The target is a LicD/FKTN/FKRP nucleotidyltransferase domain-containing protein from Prochlorococcus marinus, possibly a single domain of it.

Target sequence: MAGGKNTSNKLNNTLLYLAQILNNYNIQNWFIAYGTLLGIIRDNSCINNDDDVDIICDKCDYEKIKELLKNNFSLEYGYGINKSKDILKTKSSQLYASIDFYMADIDEQGNFKDNWEKVIWSNCYQNNKLVEYNWNNITLYLPNNAKEKLKGRYGDKWEVPQNNKGPSPKKTII

The starting design, a 66-residue minibinder: QEEEEDDDDDDDEEIAELELLIKELEEVILRFMKRSDKTGSGASQEEGNEFFQFLFQLHKRKKAAQ

Folding the sequences together gives this model.
């Protein structure tokens, strides 16, 4: 399993530090995604034994995000850097879990197109902005209709923690 | 003759000092993370906030010093 499994404390501390950085630089066009979104919405915490922190971000912010990650984390090279620019990844360390920044193309309807995972996050803006979520005295951003998106991605029982992560519905347009 | 300020030498010393402080703070954070994992308490979350804000400020100062 790439990146290995991490405690919820380590994942939460990683997300907290990342969000502090992004908030301090007023970068707002990103949201927590996939397993990270699921954990925060369901449990107000990253999921224990998850692999990484998952973020979807405006691809127009690629160079700024890359520089911030270089200065505050360790970049993992060989993944689209200086090529497609569809993803930025950080290395895990003793202190931090790895972070996946999926760099999305955004259309006029506010659909965030994740070209790395091949998932379209539909109509993510509310009043031309992502949804703010206050978490541990910092601001996270969410896509509009986050619960419906999680239901589409993880199925009708998305709110129930699963001991066995067997197959679940994985819609690619959410 | 023109008096020349030697800001680059002062910046190099500041950068080295900041790198040391960053290393020490990261070690402190790691110890608290390991203790928090063992106890399962939320106490490290508030201390983590303060440590991470300090860490951010050290990195910001380091970047400003180039």
């Amino acid at each position: 399993m790439a990146g290995g499994k991490n405690t919820s404390n380590k994942l939460n501390n990683t997300l907290l530090y990342l969000a502090q950085i992004l908030n301090n630089y007023n970068i707002q066009n990103w949201f927590i995604a996939y397993g990270t979104l699921l954990g925060i919405i369901r449990d107000n915490s990253c999921i224990n034994n998850d692999d990484d922190v998952d973020i979807i971000c405006d691809k127009c912010d690629y160079e700024k995000i890359k520089e911030l990650l270089k200065n505050n984390f360790s970049l993992e090279y060989g993944y689209g850097i200086n090529k497609s620019k569809d993803i930025l990844k950080t290395k895990s360390s003793q202190l931090y879990a790895s972070i996946d920044f999926y760099m999305a193309d955004i259309d006029e309807q506010g659909n965030f197109k994740d070209n790395w995972e091949k998932v379209i996050w539909s109509n993510c803006y509310q009043n031309n902005k992502l949804v703010e979520y206050n978490w541990n005295n910092i601001t996270l951003y969410l896509p509009n209709n986050a619960k419906e998106k999680l239901k589409g991605r993880y199925g009708d029982k998305w709110e129930v923690p699963q001991n066995n992560k067997g197959p679940s519905p994985k819609k690619t347009i959410i | 003759q023109e008096e020349e300020e030697d800001d680059d030498d002062d910046d190099d010393e500041e950068i080295a000092e900041l790198e040391l402080l960053i290393k020490e703070l990261e070690e402190v954070i790691l110890r608290f993370m390991k203790r928090s994992d063992k106890t399962g308490s939320g106490a490290s979350q508030e201390e983590g906030n303060e440590f991470f804000q300090f860490l951010f400020q050290l990195h910001k100062r380091k970047k400003a010093a180039q």

The binder meets the target with two helices. On the first, Glu26, Ile29 and Leu30 rest against the target's Gln94–Leu95 loop, while Met33 and Asp37 reach its Lys10 and Asn9. On the second, Phe52, Leu55 and Phe56 lie along the target surface from Asn13 to Tyr25, flanked by hydrogen bonds to target Asn136 and Asn71.

All structures and outcomes here are computed predictions, and none comes from an assay. Each step makes replacements in the parent, meaning the best binder so far.

Do Asp37Gln, Asn49His and Phe52Trp together affect binding? They seem to: predicted binding weakens, and the parent stays. Asp37 hydrogen-bonds to target Asn9, Asn49 to the backbone of target Asn136, and Phe52 lies against target Asn13, Leu16, Tyr17 and Tyr96. All three become larger, which may crowd the interface, but the variant cannot be placed reliably enough to tell.

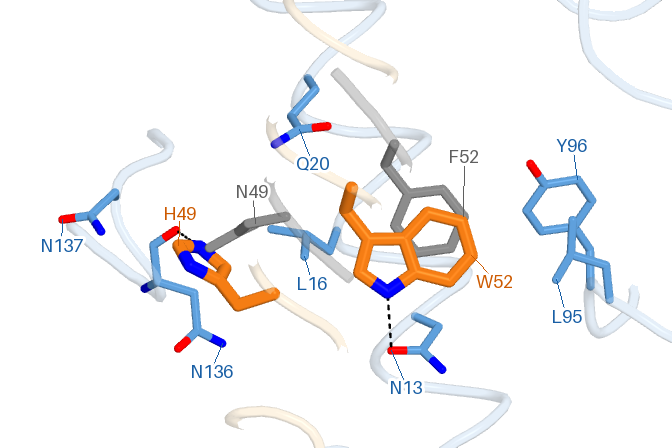
Phe52Trp and Asn49His near target Asn13, Leu16, Tyr96 and Asn136, with old side chains gray, new ones orange and target residues blue. Here and below, any dashes link polar atoms that lie close in one sampled model; a bond that most other predictions lack is treated as absent in the text.

Would Asn49Asp, Phe56Gly and Lys63Phe make the binder better? Probably not; the prediction is worse, and they are dropped. Aspartate puts a charge beside the target's Leu16, and glycine removes the side chain covering its Ile21, Asn24 and Tyr25. Lys63 only grazes the target in the parent. With the new arrangement uncertain, no one replacement can be blamed.

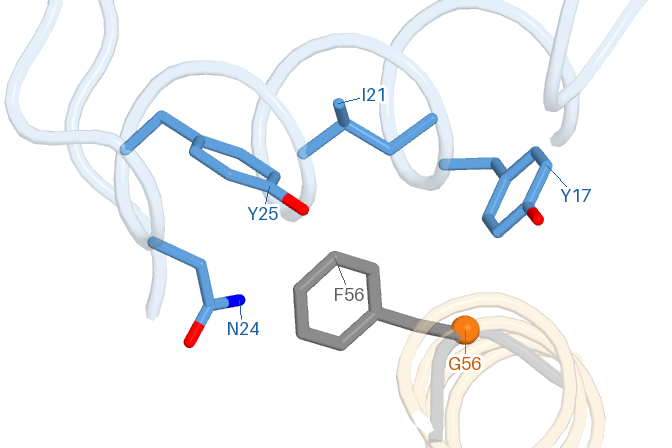
Phe56Gly, laid onto the parent's pose, near target Ile21, Asn24 and Tyr25.

Do Glu26Gln, Leu30Gln and Asn49Phe sacrifice binding strength? Yes, predicted strength falls, so the parent is retained. Glu26 and Leu30 lean on target Leu95 and Gln94, and glutamine makes position 30 more polar. Phenylalanine at 49 is bulky and cannot supply asparagine's side-chain hydrogen bond. Either could matter, though no dependable pose emerges.

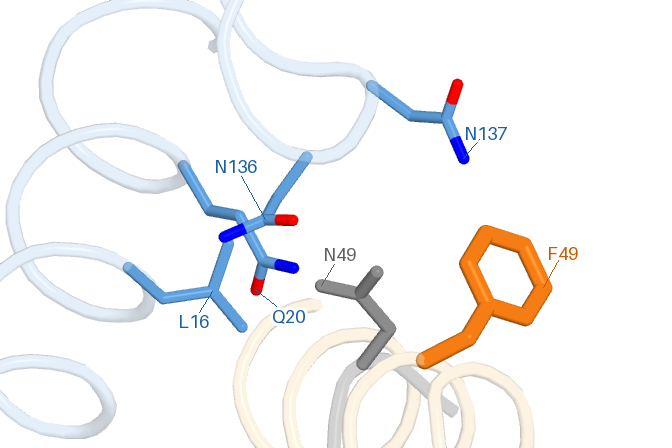
Asn49Phe, overlaid on the parent's pose, near target Leu16, Gln20 and Asn136.

Does Phe56Gln give better affinity than the parent has? No, predicted affinity is about equal, and it is not adopted. Glutamine keeps the packing against target Ile21 and Asn24, loses Tyr25, and adds a hydrogen bond to Asn24. The polar contact may offset the lost packing, suggesting that an aromatic ring is optional here.

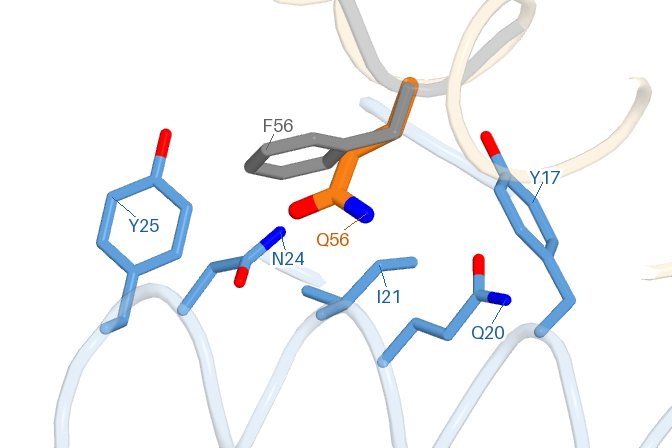
Phe56Gln beside target Ile21, Asn24 and Tyr25.

Which binds more strongly, the Phe56Tyr variant or the parent? The parent is predicted to, and it stays. Tyrosine adds only a hydroxyl to the ring that meets target Ile21, Asn24 and Tyr25, yet the binder's placement becomes uncertain. Since polar glutamine is tolerated, the trouble may be the extra length on a rigid ring.

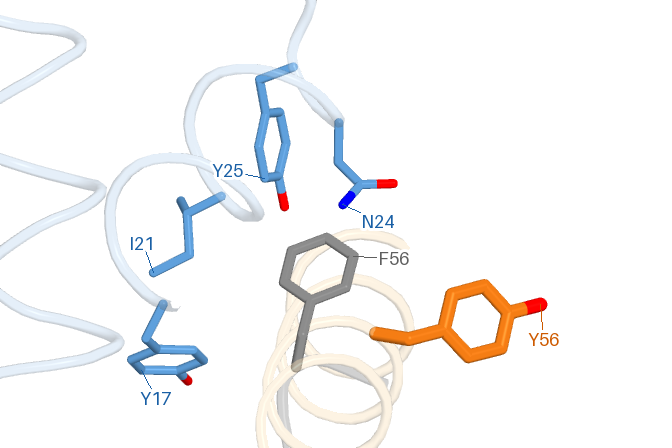
Phe56Tyr, laid onto the parent's pose, near target Tyr17, Ile21, Asn24 and Tyr25.

What consequence do Ile29Leu and Asn49Asp have? Modelled binding becomes weaker, and both are discarded. Leucine reshapes the side chain touching target Leu95. Aspartate cannot donate a hydrogen bond to the target's Asn136 backbone as asparagine can, and its charge may suit the neighboring Leu16 poorly. There is no trustworthy structure to separate these effects.

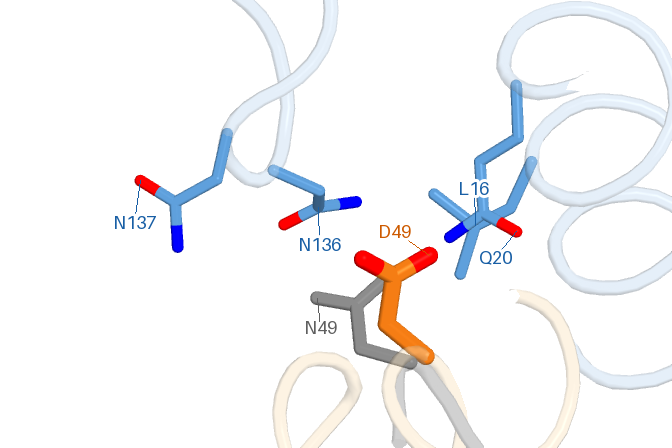
Asn49Asp, superimposed on the parent's pose, near target Leu16 and Asn136.

Do Glu26Asp and Phe56Tyr affect binding? They seem to: predicted binding weakens, leaving the parent in place. Aspartate shortens the side chain that reaches target Leu95, while tyrosine lengthens the one facing target Ile21. No clear pose results. Phe56Tyr is unfavorable alone, so this says little about position 26.

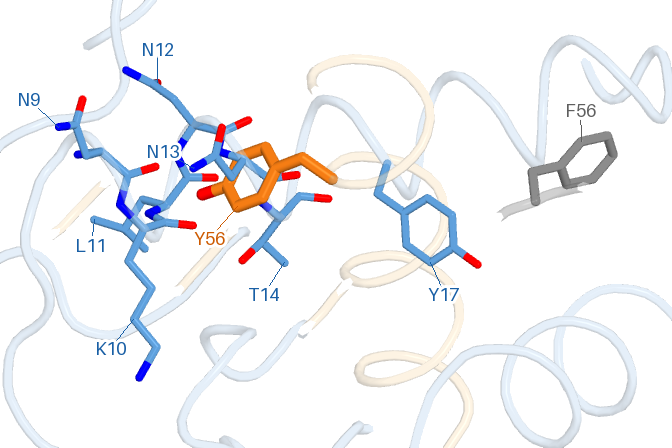
Phe56Tyr, laid onto the parent's pose, with target Asn9 through Thr14 and Tyr17 drawn.

Would Ser41Lys, Gly42Lys and Phe52Gly make the binder better? Probably, yes: predicted binding improves, and this becomes the parent. Binder positions 41 and 42 previously have no steady contact. Now the backbones of Lys41 and Ala43 hydrogen-bond to target Asn9, and Lys42 brushes the target. Gly52 gives up the ring's broad packing and only skims target Tyr17 and Gln20. Removing that bulk may let the binder settle differently and engage its loop, but the three replacements share the credit.

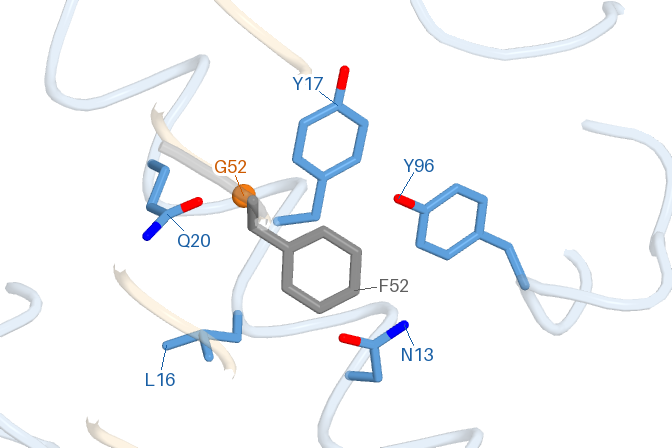
Phe52Gly facing target Asn13, Leu16, Tyr17, Gln20 and Tyr96.

Does Lys63His sacrifice binding strength? No, predicted strength is preserved, though without a gain the parent stays. In this parent Lys63 forms a salt bridge with target Glu67 and rests on Asn71. Histidine keeps only the Asn71 contact, so the salt bridge appears to add little, as is common for exposed charge pairs.

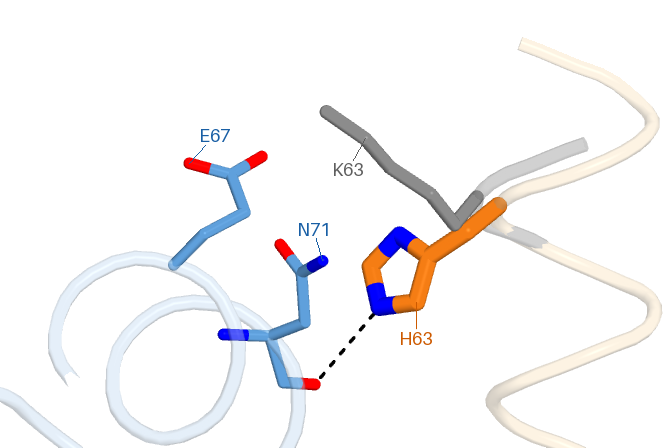
Lys63His beside target Glu67 and Asn71.

Do Glu26Gln and Leu30Arg give better affinity than the parent has? No, predicted affinity is far poorer, and they are rejected. The original residues press against target Leu95 and Gln94, while the variant has no well-defined position. A long, charged arginine may be a poor substitute for leucine's compact nonpolar surface, although the lost charge at 26 could also contribute.

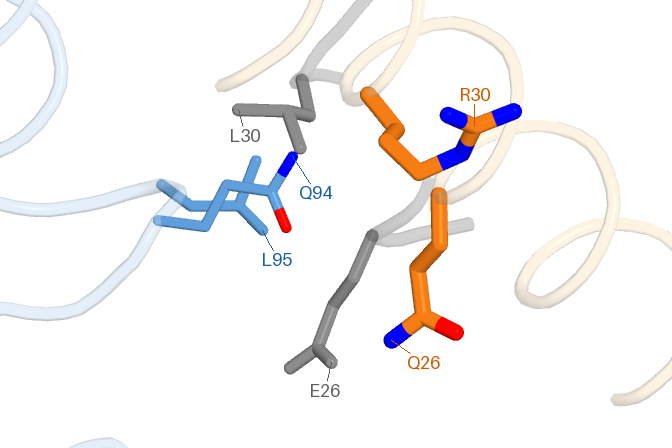
Leu30Arg and Glu26Gln near target Gln94 and Leu95.

Which binds more strongly, the Ile29Met variant or the parent? The variant appears stronger in the prediction and takes over as parent. Both side chains contact target Leu95, but unbranched, flexible methionine may fit it more comfortably. Elsewhere, binder Met33 gains contact with target Asn9 and loses Asn13, and binder His59 gains target Asn72, consistent with a small shift in seating.

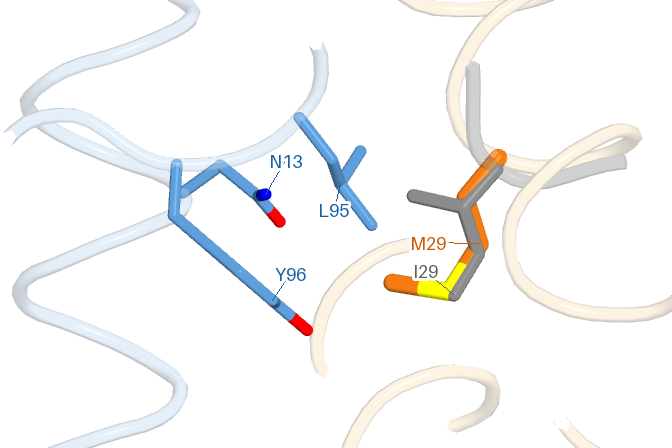
Ile29Met near target Asn13, Leu95 and Tyr96.

What consequence does Gly52Ala have? Essentially none for predicted binding, so glycine remains. The added methyl packs against target Tyr17, which glycine only grazes. However, binder Met33 loses target Leu95, and binder Asn49 loses its Leu16 contact and its backbone hydrogen bond to Gln20. The local gain seems to be cancelled by these losses.

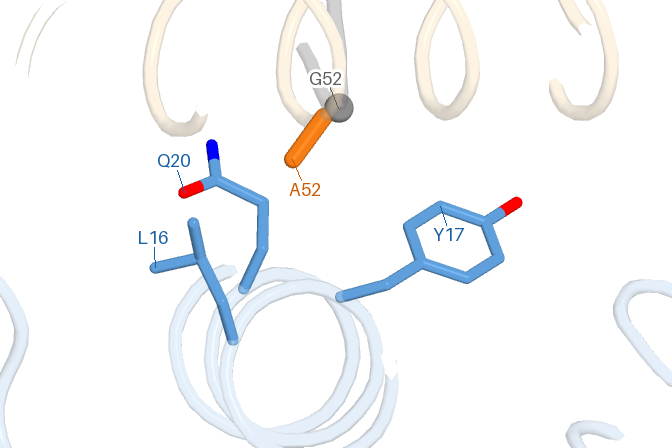
Gly52Ala facing target Leu16, Tyr17 and Gln20.

Do Phe56Leu and Lys63His affect binding? They seem to: predicted binding improves, and both carry forward. Leucine keeps target Ile21 and Asn24 but lets go of Tyr25, and histidine again gives up the Glu67 salt bridge. Binder Lys60 gains a hydrogen bond to target Asn24, while binder Gln53 leaves target Gln20. Lys63His alone is neutral in an earlier parent, which points tentatively to leucine as a compact nonpolar partner for Ile21.

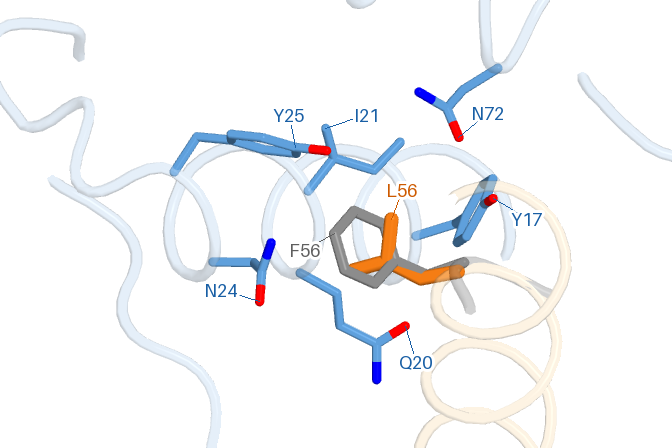
Phe56Leu near target Ile21, Asn24 and Tyr25.

Would Glu26Asp, Met33Ser and Leu56Gln make the binder better? Probably not; the prediction is far worse, and the parent holds. Glu26 and Met33 both reach target Leu95, and Met33 also covers Asn9 and Lys10. Shortening both could strip packing from the first helix. Glutamine at 56 is tolerated earlier, but here it displaces leucine, and the unresolved pose leaves the cause open.

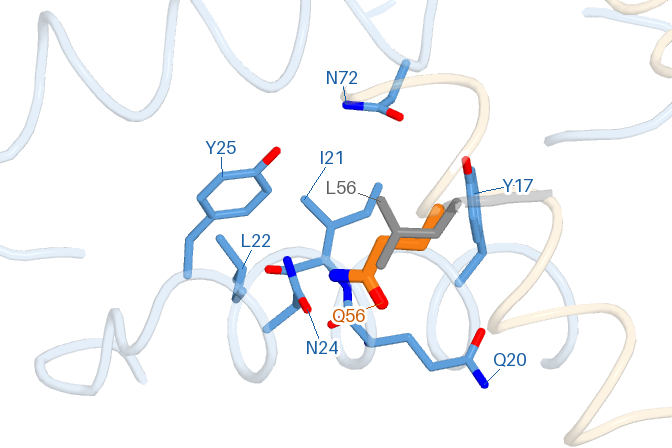
Leu56Gln, laid onto the parent's pose, near target Ile21, Asn24 and Tyr25.

Do Met29Asn and Leu30Trp sacrifice binding strength? Yes, the predicted loss is large, and neither is kept. Met29 and Leu30 together cover target Leu95, with Leu30 also touching Gln94. One becomes short and polar and the other very bulky, plausibly spoiling that fit, though the variant cannot be positioned with confidence.

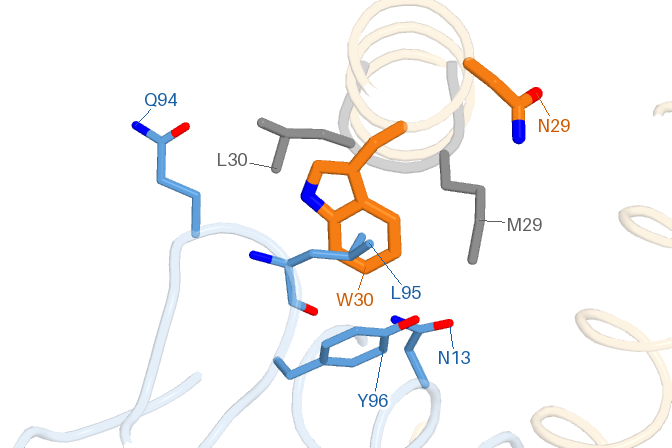
Leu30Trp and Met29Asn, overlaid on the parent's pose, near target Gln94, Leu95 and Tyr96.

Does Asn49Val give better affinity than the parent has? Yes, predicted affinity is better, making this the new parent. Asparagine's side chain hydrogen-bonds to target Gln20 and the Asn136 backbone. Valine surrenders those bonds, keeps the backbone bond to Gln20, and packs against target Leu16 and Ile138. This spot apparently suits a small hydrophobic group, which fits the poorer results of earlier combinations containing histidine, aspartate or phenylalanine.

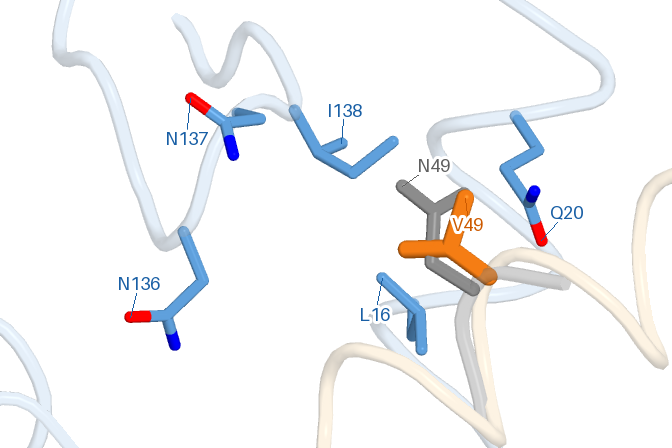
Asn49Val near target Leu16, Gln20, Asn136 and Ile138.

Which binds more strongly, the parent or a variant with Gln45Lys, Gln53Met and His63Glu? The parent, by a wide predicted margin, so it stays. Position 45 still touches target Asn136, and 53 remains marginal. Glu63 loses histidine's packing and backbone hydrogen bond at target Asn71, and binder Ala43 stops packing against target Asn9. Repulsion from the target's Glu67 may contribute, but Glu63 is not tested alone.

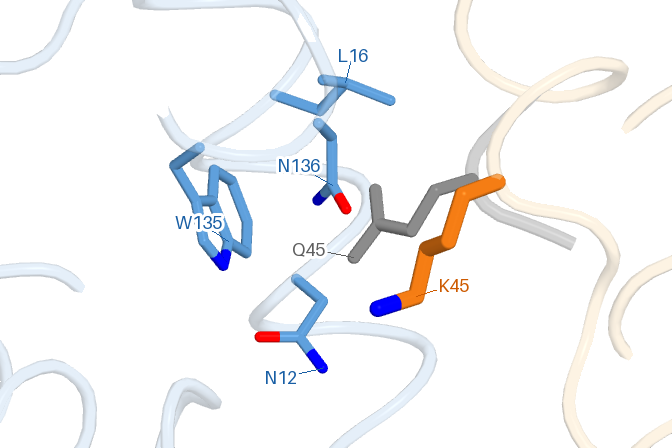
Gln45Lys near target Asn12, Leu16, Trp135 and Asn136.

What consequence does Ser36Gly have? Computed binding becomes weaker, so serine is retained. Either residue scarcely reaches target Asn9, but binder Ala43 loses both its hydrogen bond and its packing there, despite a new bond from binder His63 to target Asn71. Glycine may loosen the first helix and unsettle the loop that follows.

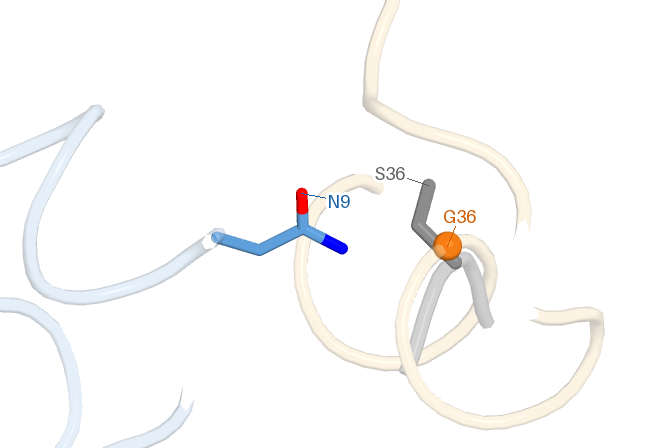
Ser36Gly beside target Asn9.

Do Met33Val, Gln45Ala and Gly48Leu affect binding? They seem to: predicted binding improves, and all three are adopted. Valine keeps target Asn9 and Lys10 and trades Leu95 for Asn13. Alanine still touches target Asn136. Leucine packs against target Asn13 and Leu16, where glycine makes almost no contact. Filling that gap is a plausible benefit, though no replacement is isolated.

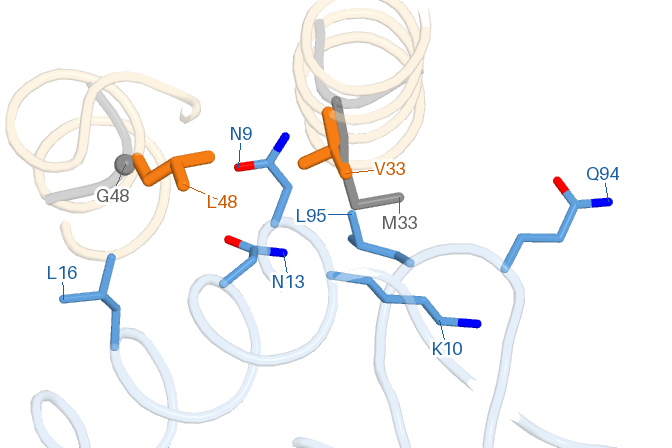
Met33Val and Gly48Leu near target Asn9, Lys10, Asn13 and Leu16.

This last variant is the best overall, with a confidently modelled interface and far better predicted binding than the start. It carries Ile29Met, Met33Val, Ser41Lys, Gly42Lys, Gln45Ala, Gly48Leu, Asn49Val, Phe52Gly, Phe56Leu and Lys63His.

Final sequence: QEEEEDDDDDDDEEIAELELLIKELEEVMLRFVKRSDKTGKKASAEELVEFGQFLLQLHKRKHAAQ

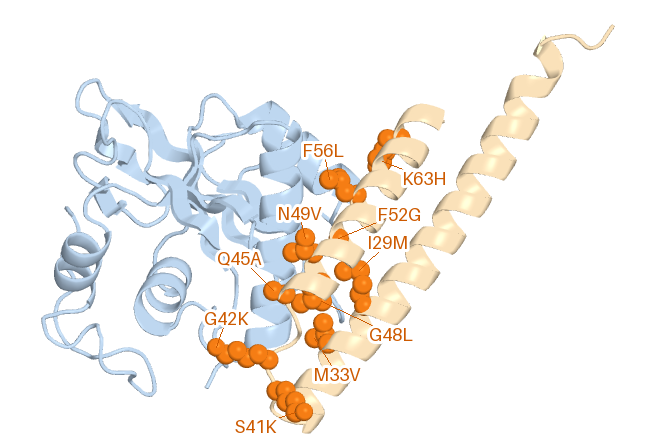
The final complex, with the target pale blue, the binder pale orange and side chains that differ from the start as orange spheres.

What does this target want from a binder? The predictions favor small to medium nonpolar side chains at the main packing sites: Met29 and Leu30 against target Leu95, Val33 by target Lys10 and Asn13, Leu48 and Val49 over target Leu16, and Leu56 on target Ile21. Glycine or alanine suffices at binder position 52. Around these sites they favor hydrogen bonds from binder Asp37 and the backbone at 41 and 43 to target Asn9, from Lys60 to target Asn24, and from His59 and His63 to the target's Asn71 backbone.

They disfavor tyrosine at binder position 56 and glycine at 36. Less certainly, since these come only in combinations, they argue against bulky or charged residues at 30 and 49, short polar ones at 29 and 33, replacing Glu26, and an acid at 63.